A minibinder for an Initiator Rep protein WH1 domain-containing protein

Our target is an Initiator Rep protein WH1 domain-containing protein, with this sequence: MTHNTFSIDSVNFDGLSKNELSLFFAVLTRMHHLRTTSVVFNFDELTWLTNDLEDDASIDDIIPETLADLSRTNITYDLGEGKARHDFFTRATTVDDQRIVSIQLNPDFEFLVQVDASKWKQQS

The minibinder we start from has this sequence: SRREDLARRARRLLRENPESALGAIDYEILREVVEAAEELGEGDPEPEVQFVKIFIRAIEAWAAR

The predicted pose of the binder on its target:
């Protein structure tokens, strides 16, 4: 039996705006609900990223910056002998003029989204 | 316990961040996190605990902005 002793006491959100943190949250939720490590969003689903920005802000301009910022999100965790730092996502990019955002969770963290919620609820 | 602490923090976040204040954060998602935290038992696998913890930390960071 393996006990996950990771201490996720520090997720590095430096450089993420409030809207970008909301996207981080939405991504994890979709991955969890779908039990997958690769998710897609249409640009139309993400127009709220322009909330509270200048009136001429465009989703087309905001998404590349948002994905760059999201790509720098990382987890620091305690391995008992020292701390480790890993990027949380290995892909956060647009798909070739299809107006789609594609995001991939780092495989090292796949265990986070492979939880079977139905089994979990049945046992608790 | 750690699991009860997660549920308490999630409920505090829900109480302190009414639906209008969450903006683009899905209020239903926060409610789901609270439910998940309350359903964590002593025997539940560690991955569920870590997942709930990440959500709570993300919402806490969001609220601090």
């Amino acid at each position: 039996m393996t006990h996950n002793t990771f201490s996720i006491d520090s997720v590095n959100f430096d450089g993420l705006s409030k809207n970008e943190l909301s996207l981080f949250f939405a991504v994890l939720t979709r991955m969890h609900h779908l039990r997958t490590t690769s998710v897609v969003f249409n640009f139309d689903e993400l127009t709220w990223l322009t909330n509270d920005l200048e009136d001429d802000a465009s989703i087309d301009d905001i998404i590349p910056e948002t994905l760059a910022d999201l790509s720098r999100t990382n987890i620091t965790y305690d391995l008992g002998e020292g701390k480790a730092r890993h990027d949380f996502f290995t892909r956060a990019t647009t798909v070739d003029d299809q107006r789609i955002v594609s995001i991939q969770l780092n495989p090292d963290f796949e265990f986070l989204v492979q939880v079977d919620a139905s089994k979990w609820k049945q046992q608790s | 316990s750690r699991r009860e602490d997660l549920a308490r923090r999630a409920r505090r976040l829900l109480r302190e961040n009414p639906e209008s204040a969450l903006g683009a954060i899905d209020y239903e998602i926060l409610r789901e996190v609270v439910e998940a935290a309350e359903e964590l038992g002593e025997g539940d696998p560690e991955p569920e605990v870590q997942f709930v913890k990440i959500f709570i930390r993300a919402i806490e960071a969001w609220a601090a902005r």

Every structure and binding effect here is a computed prediction, and none has been measured.

We begin with p.Glu35Asp, as a result of which predicted affinity is neither gained nor lost. Glu35, on the binder's second helix, has no lasting contact with the target, and the shorter aspartate only grazes target Trp120. The starting design remains our template, meaning the best design so far.

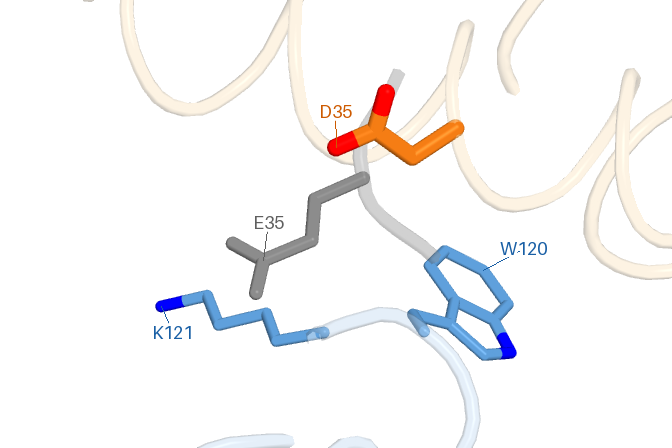
Here is p.Glu35Asp near target Trp120 and Lys121, with the old side chain gray, the new one orange and target residues blue. Each close-up shows one of several predicted models, with close polar atoms joined by dashes; some don't hold up in repeat predictions, and the text doesn't count them.

In round two, the p.Glu48Trp + p.Arg57Ile variant is predicted to engage the target about as strongly as the template does. Both mutations lie on the third helix. Tryptophan keeps the glutamate's contact with target Val115 and adds Lys119 and Trp120. Isoleucine trades the arginine's salt bridge and hydrogen bond with target Asp9 for packing against Val11 and Phe13. Gains and losses may cancel, and we keep neither mutation.

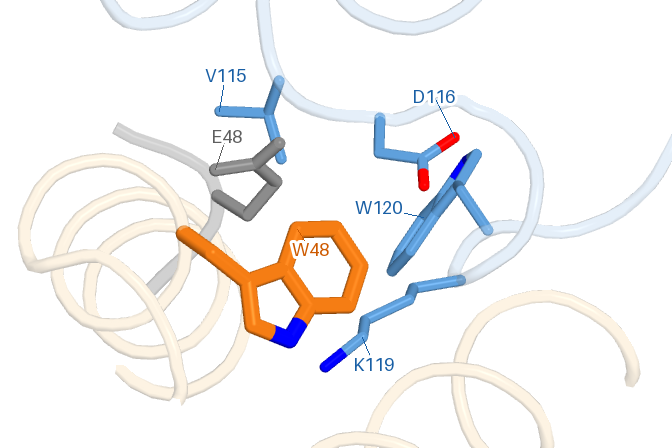
The p.Glu48Trp mutation appears beside target Val115, Lys119 and Trp120.

Grafting p.Ile54Lys onto the template greatly loosens its predicted grip. Ile54, midway along the third helix, nestles among target Ile8, Phe24 and Leu112, all hydrophobic. The lysine variant cannot be placed reliably, but a likely explanation is the cost of burying a charge in such oily surroundings. Isoleucine stays.

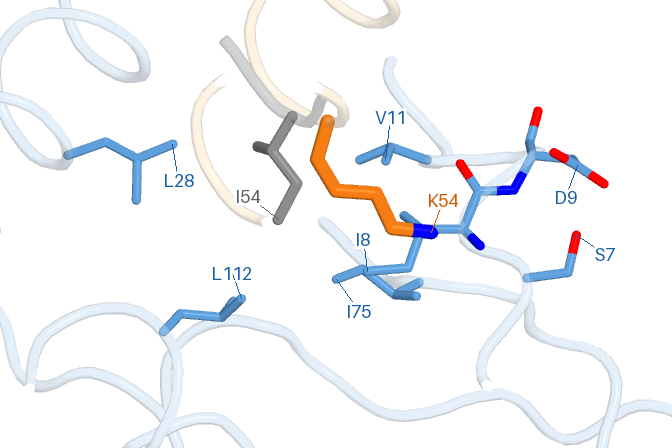
The p.Ile54Lys variant is laid onto the earlier pose, near target Ile8, Ile75 and Leu112.

Next, p.Ala36Trp, compared with the template, is predicted to roughly preserve affinity. On the second helix, alanine rests against target Trp120, whereas tryptophan meets Val115, and binder Phe51 loses touch with target Leu112. The extra bulk seems only to redistribute the packing, so we keep alanine.

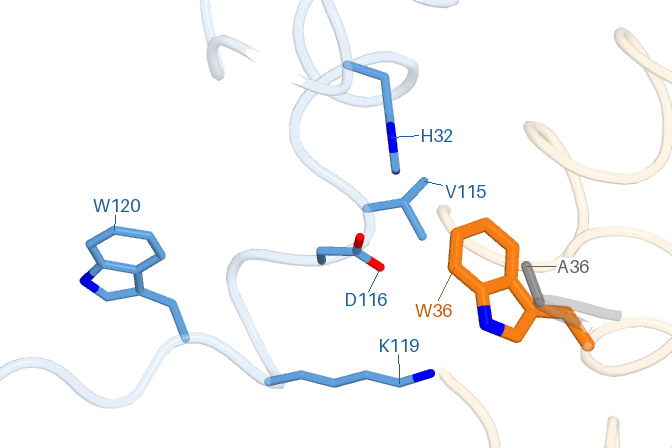
Here we see p.Ala36Trp with target His32, Val115 and Trp120.

Round five is p.Phe51Tyr: no real change in predicted binding. The phenylalanine, on the third helix, lies against target His32 and Leu112, while tyrosine lies against Phe111. Either aromatic ring apparently finds a partner, and the template stands.

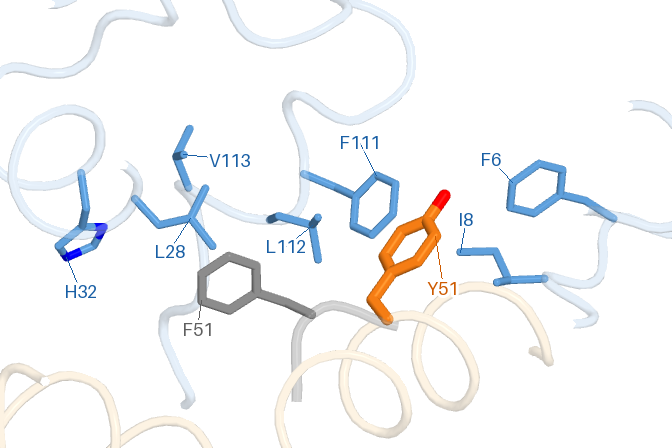
The p.Phe51Tyr mutation is drawn among target His32, Phe111 and Leu112.

For p.Asp44Glu, the computed verdict is affinity-neutral. This position sits in a binder loop, where neither acid holds a contact with the target. Lengthening the side chain by one carbon presumably changes nothing the target can feel, and aspartate remains.

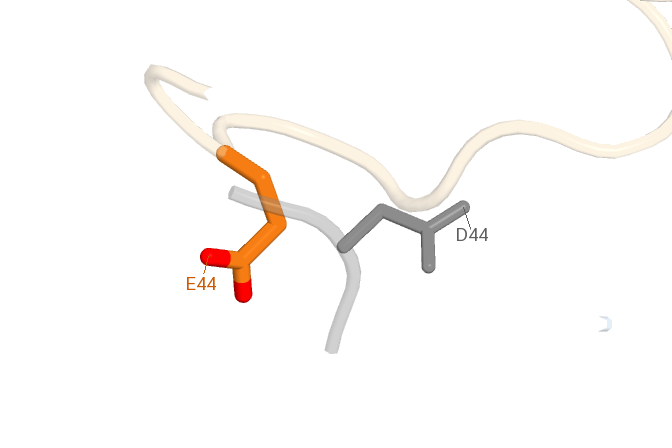
For p.Asp44Glu, the old binder is laid onto the new pose, with no target residue near enough to draw.

As a result of p.Phe51Tyr + p.Arg65Lys, modelled affinity stays about where it was. This time the tyrosine leans on target Val115. At the binder's tip, Arg65 hydrogen-bonds to the backbone of target Phe13 and Leu16 and lies along Lys18 and Leu21. Lysine retains the bond to Leu16 and touches Leu16, Ser17 and Lys18, so it seems an adequate substitute. Neither mutation is carried forward.

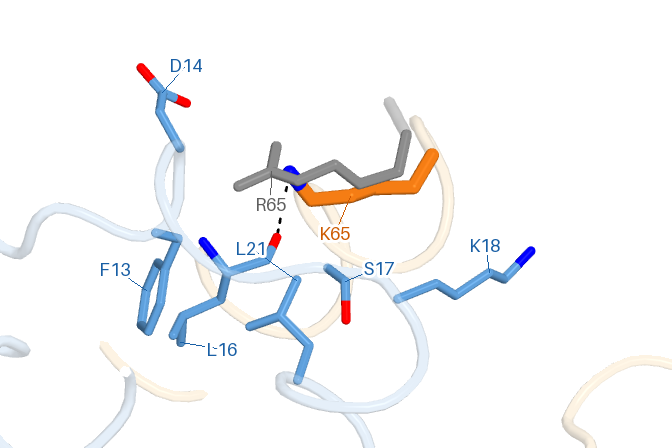
This view shows p.Arg65Lys beside target Phe13, Leu16, Ser17 and Lys18.

In round eight, the p.Glu48Tyr + p.Trp62Asn variant is expected to engage the target less strongly than the template does. In the template, Glu48 touches target Val115, while Trp62, late in the third helix, covers target Lys18 and Leu21 and hydrogen-bonds to Ser22. The variant has no trustworthy pose, and we set it aside. Since position 48 accepted a large ring earlier, losing Trp62 is the likelier cause, though the pair cannot establish that.

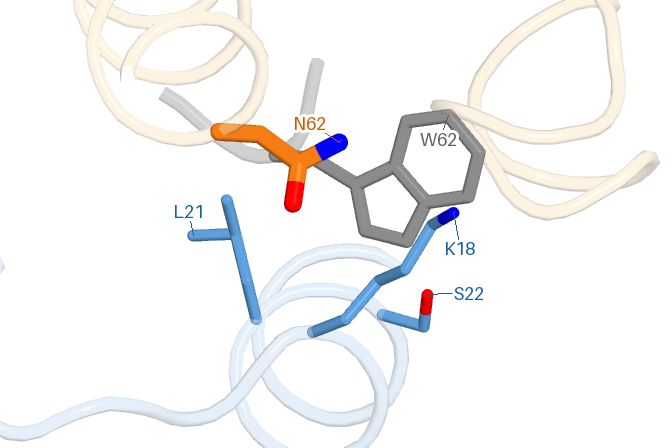
The p.Trp62Asn mutation is shown with target Lys18, Leu21 and Ser22.

Putting p.Ile54Tyr into the template loosens its modelled grip. We are back at the hydrophobic patch of target Ile8, Phe24 and Leu112, and the new contacts are too uncertain to describe. Tyrosine may be too bulky here, or its hydroxyl too polar. Together with lysine, it suggests that a compact, nonpolar side chain suits this site, and Ile54 stays.

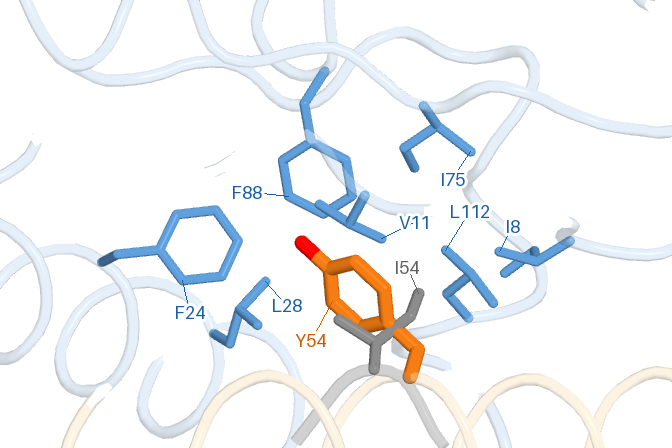
Here p.Ile54Tyr is drawn with target Ile8, Phe24, Phe88 and Leu112.

Compared with the template, p.Glu39Thr is predicted to leave affinity much the same. Glu39, on the second helix, merely brushes target Trp120 and Ser124, and threonine just brushes Trp120. Binder Gln50 picks up target Phe111, to no evident benefit. The position looks peripheral, and we retain glutamate.

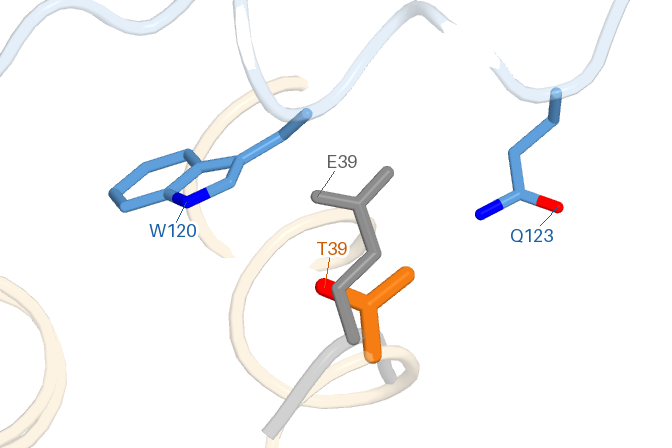
For p.Glu39Thr, the old binder is laid onto the new pose, near target Trp120 and Gln123.

Round eleven is p.Ile59Phe: a far better binder, by prediction. On the third helix, both side chains press against target Phe25. Elsewhere, binder Asp26 now reaches that same ring, while binder Trp62 loses its hydrogen bond to target Ser22. These contacts alone hardly explain so large an effect. Isoleucine branches right beside the backbone, and a side chain that branches farther out may settle better against Phe25. This variant becomes the template.

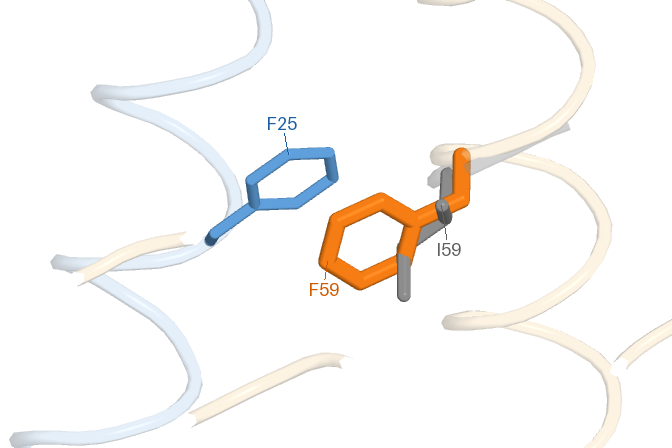
The p.Ile59Phe mutation appears opposite target Phe25.

For p.Phe55Met, the computed verdict is affinity-enhancing. One helical turn from position 59, Phe55 contacts target Phe25, Leu28 and, in this template, Trp120. Methionine keeps Phe25 and Leu28 and lets Trp120 go. Its flexible, nonpolar chain may fit more comfortably than a rigid ring beside the binder's new Phe59. We carry both mutations forward.

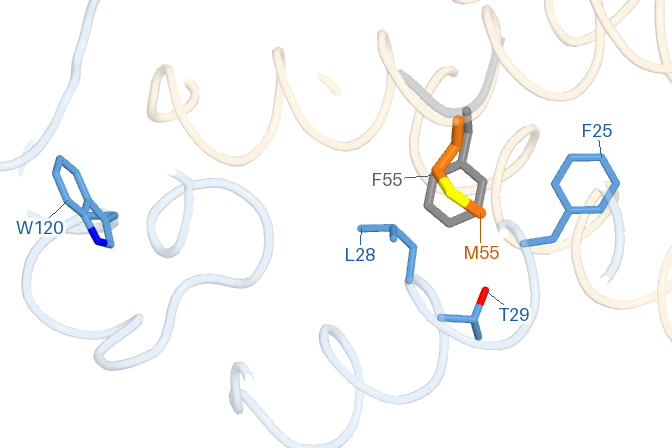
Here is p.Phe55Met among target Phe25, Leu28, Thr29 and Trp120.

With p.Ala61Val, predicted affinity is neither appreciably gained nor lost. Near the end of the third helix, alanine touches target Phe13 and Leu21. Valine keeps only Phe13, and binder Arg65 also slips off Leu21. A larger side chain seems to offer nothing here, so alanine stays.

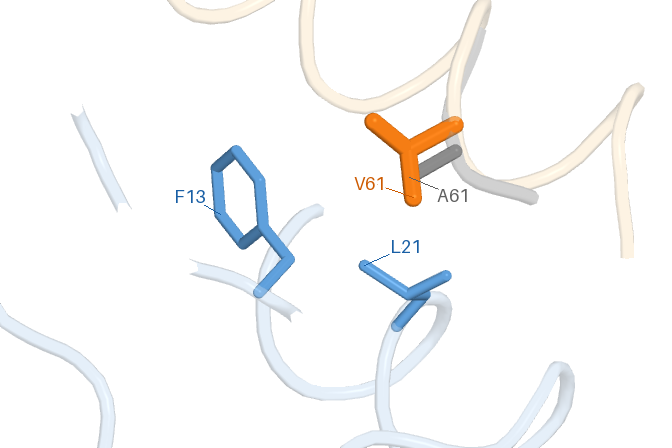
The p.Ala61Val mutation is shown next to target Phe13 and Leu21.

In round fourteen, the p.Glu48Ala + p.Lys53Glu variant is predicted to engage the target more strongly than the template does. Glu48, which by now hydrogen-bonds to target His32, gives way to an alanine with no persistent contact. Farther along the third helix, Lys53 hydrogen-bonds to the backbone of target Ile8, whereas glutamate simply rests against that residue. Losing hydrogen bonds does not explain a gain, and we cannot credit either mutation alone. Both join the template.

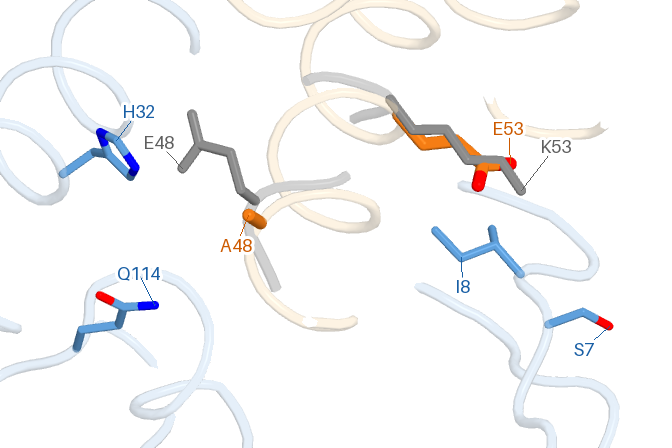
We see p.Glu48Ala + p.Lys53Glu with target Ser7, Ile8, His32 and Gln114.

Grafting p.Phe59Leu onto this template leaves its predicted grip essentially unchanged. Leucine still sits against target Phe25. The second helix rearranges its contacts: binder Ile25 replaces Asp26 at target Ser22 and Phe25, and binder Ala24 meets target Trp48. Binder Gln50, meanwhile, loses target Phe111. So position 59 seems not to require an aromatic ring, which fits the branching idea, since leucine also branches farther out than isoleucine. We keep Phe59.

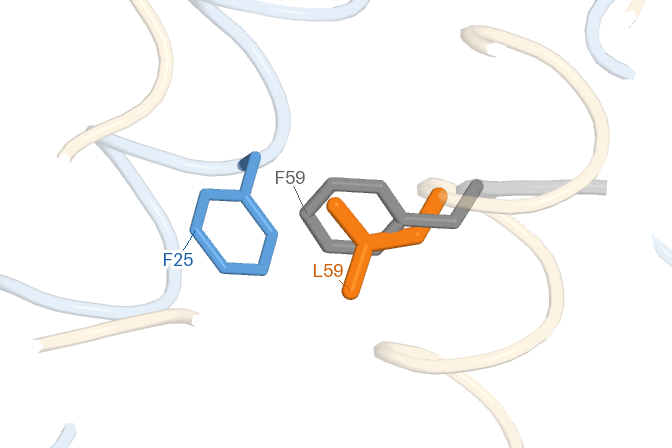
This view shows p.Phe59Leu with target Phe25.

Then p.Arg57Ala, compared with the template, is predicted to more or less preserve affinity. Arg57 now lies across target Ile8 and Val11, while alanine only skims Phe13. Binder Ile29 gains target Thr29, and binder Gln50 loses target Phe111. The arginine appears dispensable, as round two also suggests, but the template stands.

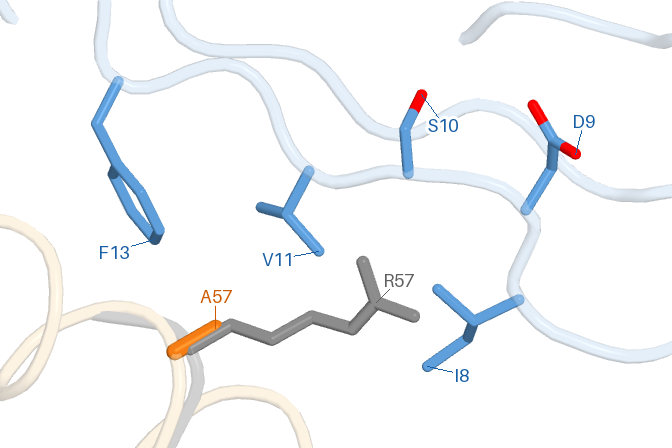
The p.Arg57Ala mutation is drawn near target Ile8, Asp9, Val11 and Phe13.

The best design overall therefore carries p.Glu48Ala + p.Lys53Glu + p.Phe55Met + p.Ile59Phe. It is predicted to bind far better than the starting design, and its interface is modelled with confidence.

Here is its sequence: SRREDLARRARRLLRENPESALGAIDYEILREVVEAAEELGEGDPEPAVQFVEIMIRAFEAWAAR

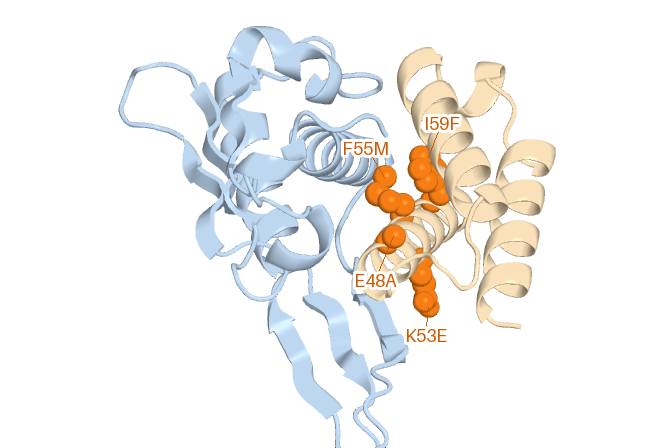
The whole complex has the target in pale blue, the binder in pale orange and side chains that differ from the start as orange spheres.

So what does this target want? The predictions favor a largely hydrophobic face on the binder's third helix. At its center they favor a compact, nonpolar Ile54, enclosed by target Ile8, Phe24, Ile75, Phe88 and Leu112. Around target Phe25, they prefer phenylalanine or leucine at binder position 59 and, at least alongside Phe59, methionine at 55. Binder Phe51 covers target Leu28 and His32, and tyrosine is tolerated there in the starting design. Toward the other end, binder Ala58 and Ala61 sit against target Phe13, and the large ring of Trp62 spans target Lys18, Leu21 and Phe25.

Polar side chains line the edges. Binder Arg65 bonds to the target's backbone, a job lysine can partly share. Binder Asp26, Glu32 and Gln50 hydrogen-bond to target Ser22, His33 and Tyr77, respectively, though no round tests their worth. The predictions also favor Ala48 with Glu53 on the binder, as a pair.

What they discourage is a charged or bulky polar residue at binder position 54, isoleucine at 59 and, less certainly, a small polar replacement for Trp62. The mutations tried at binder positions 35, 36, 39 and 44 make little difference, so predicted affinity seems to depend most on how well the third helix fits the target's hydrophobic surface.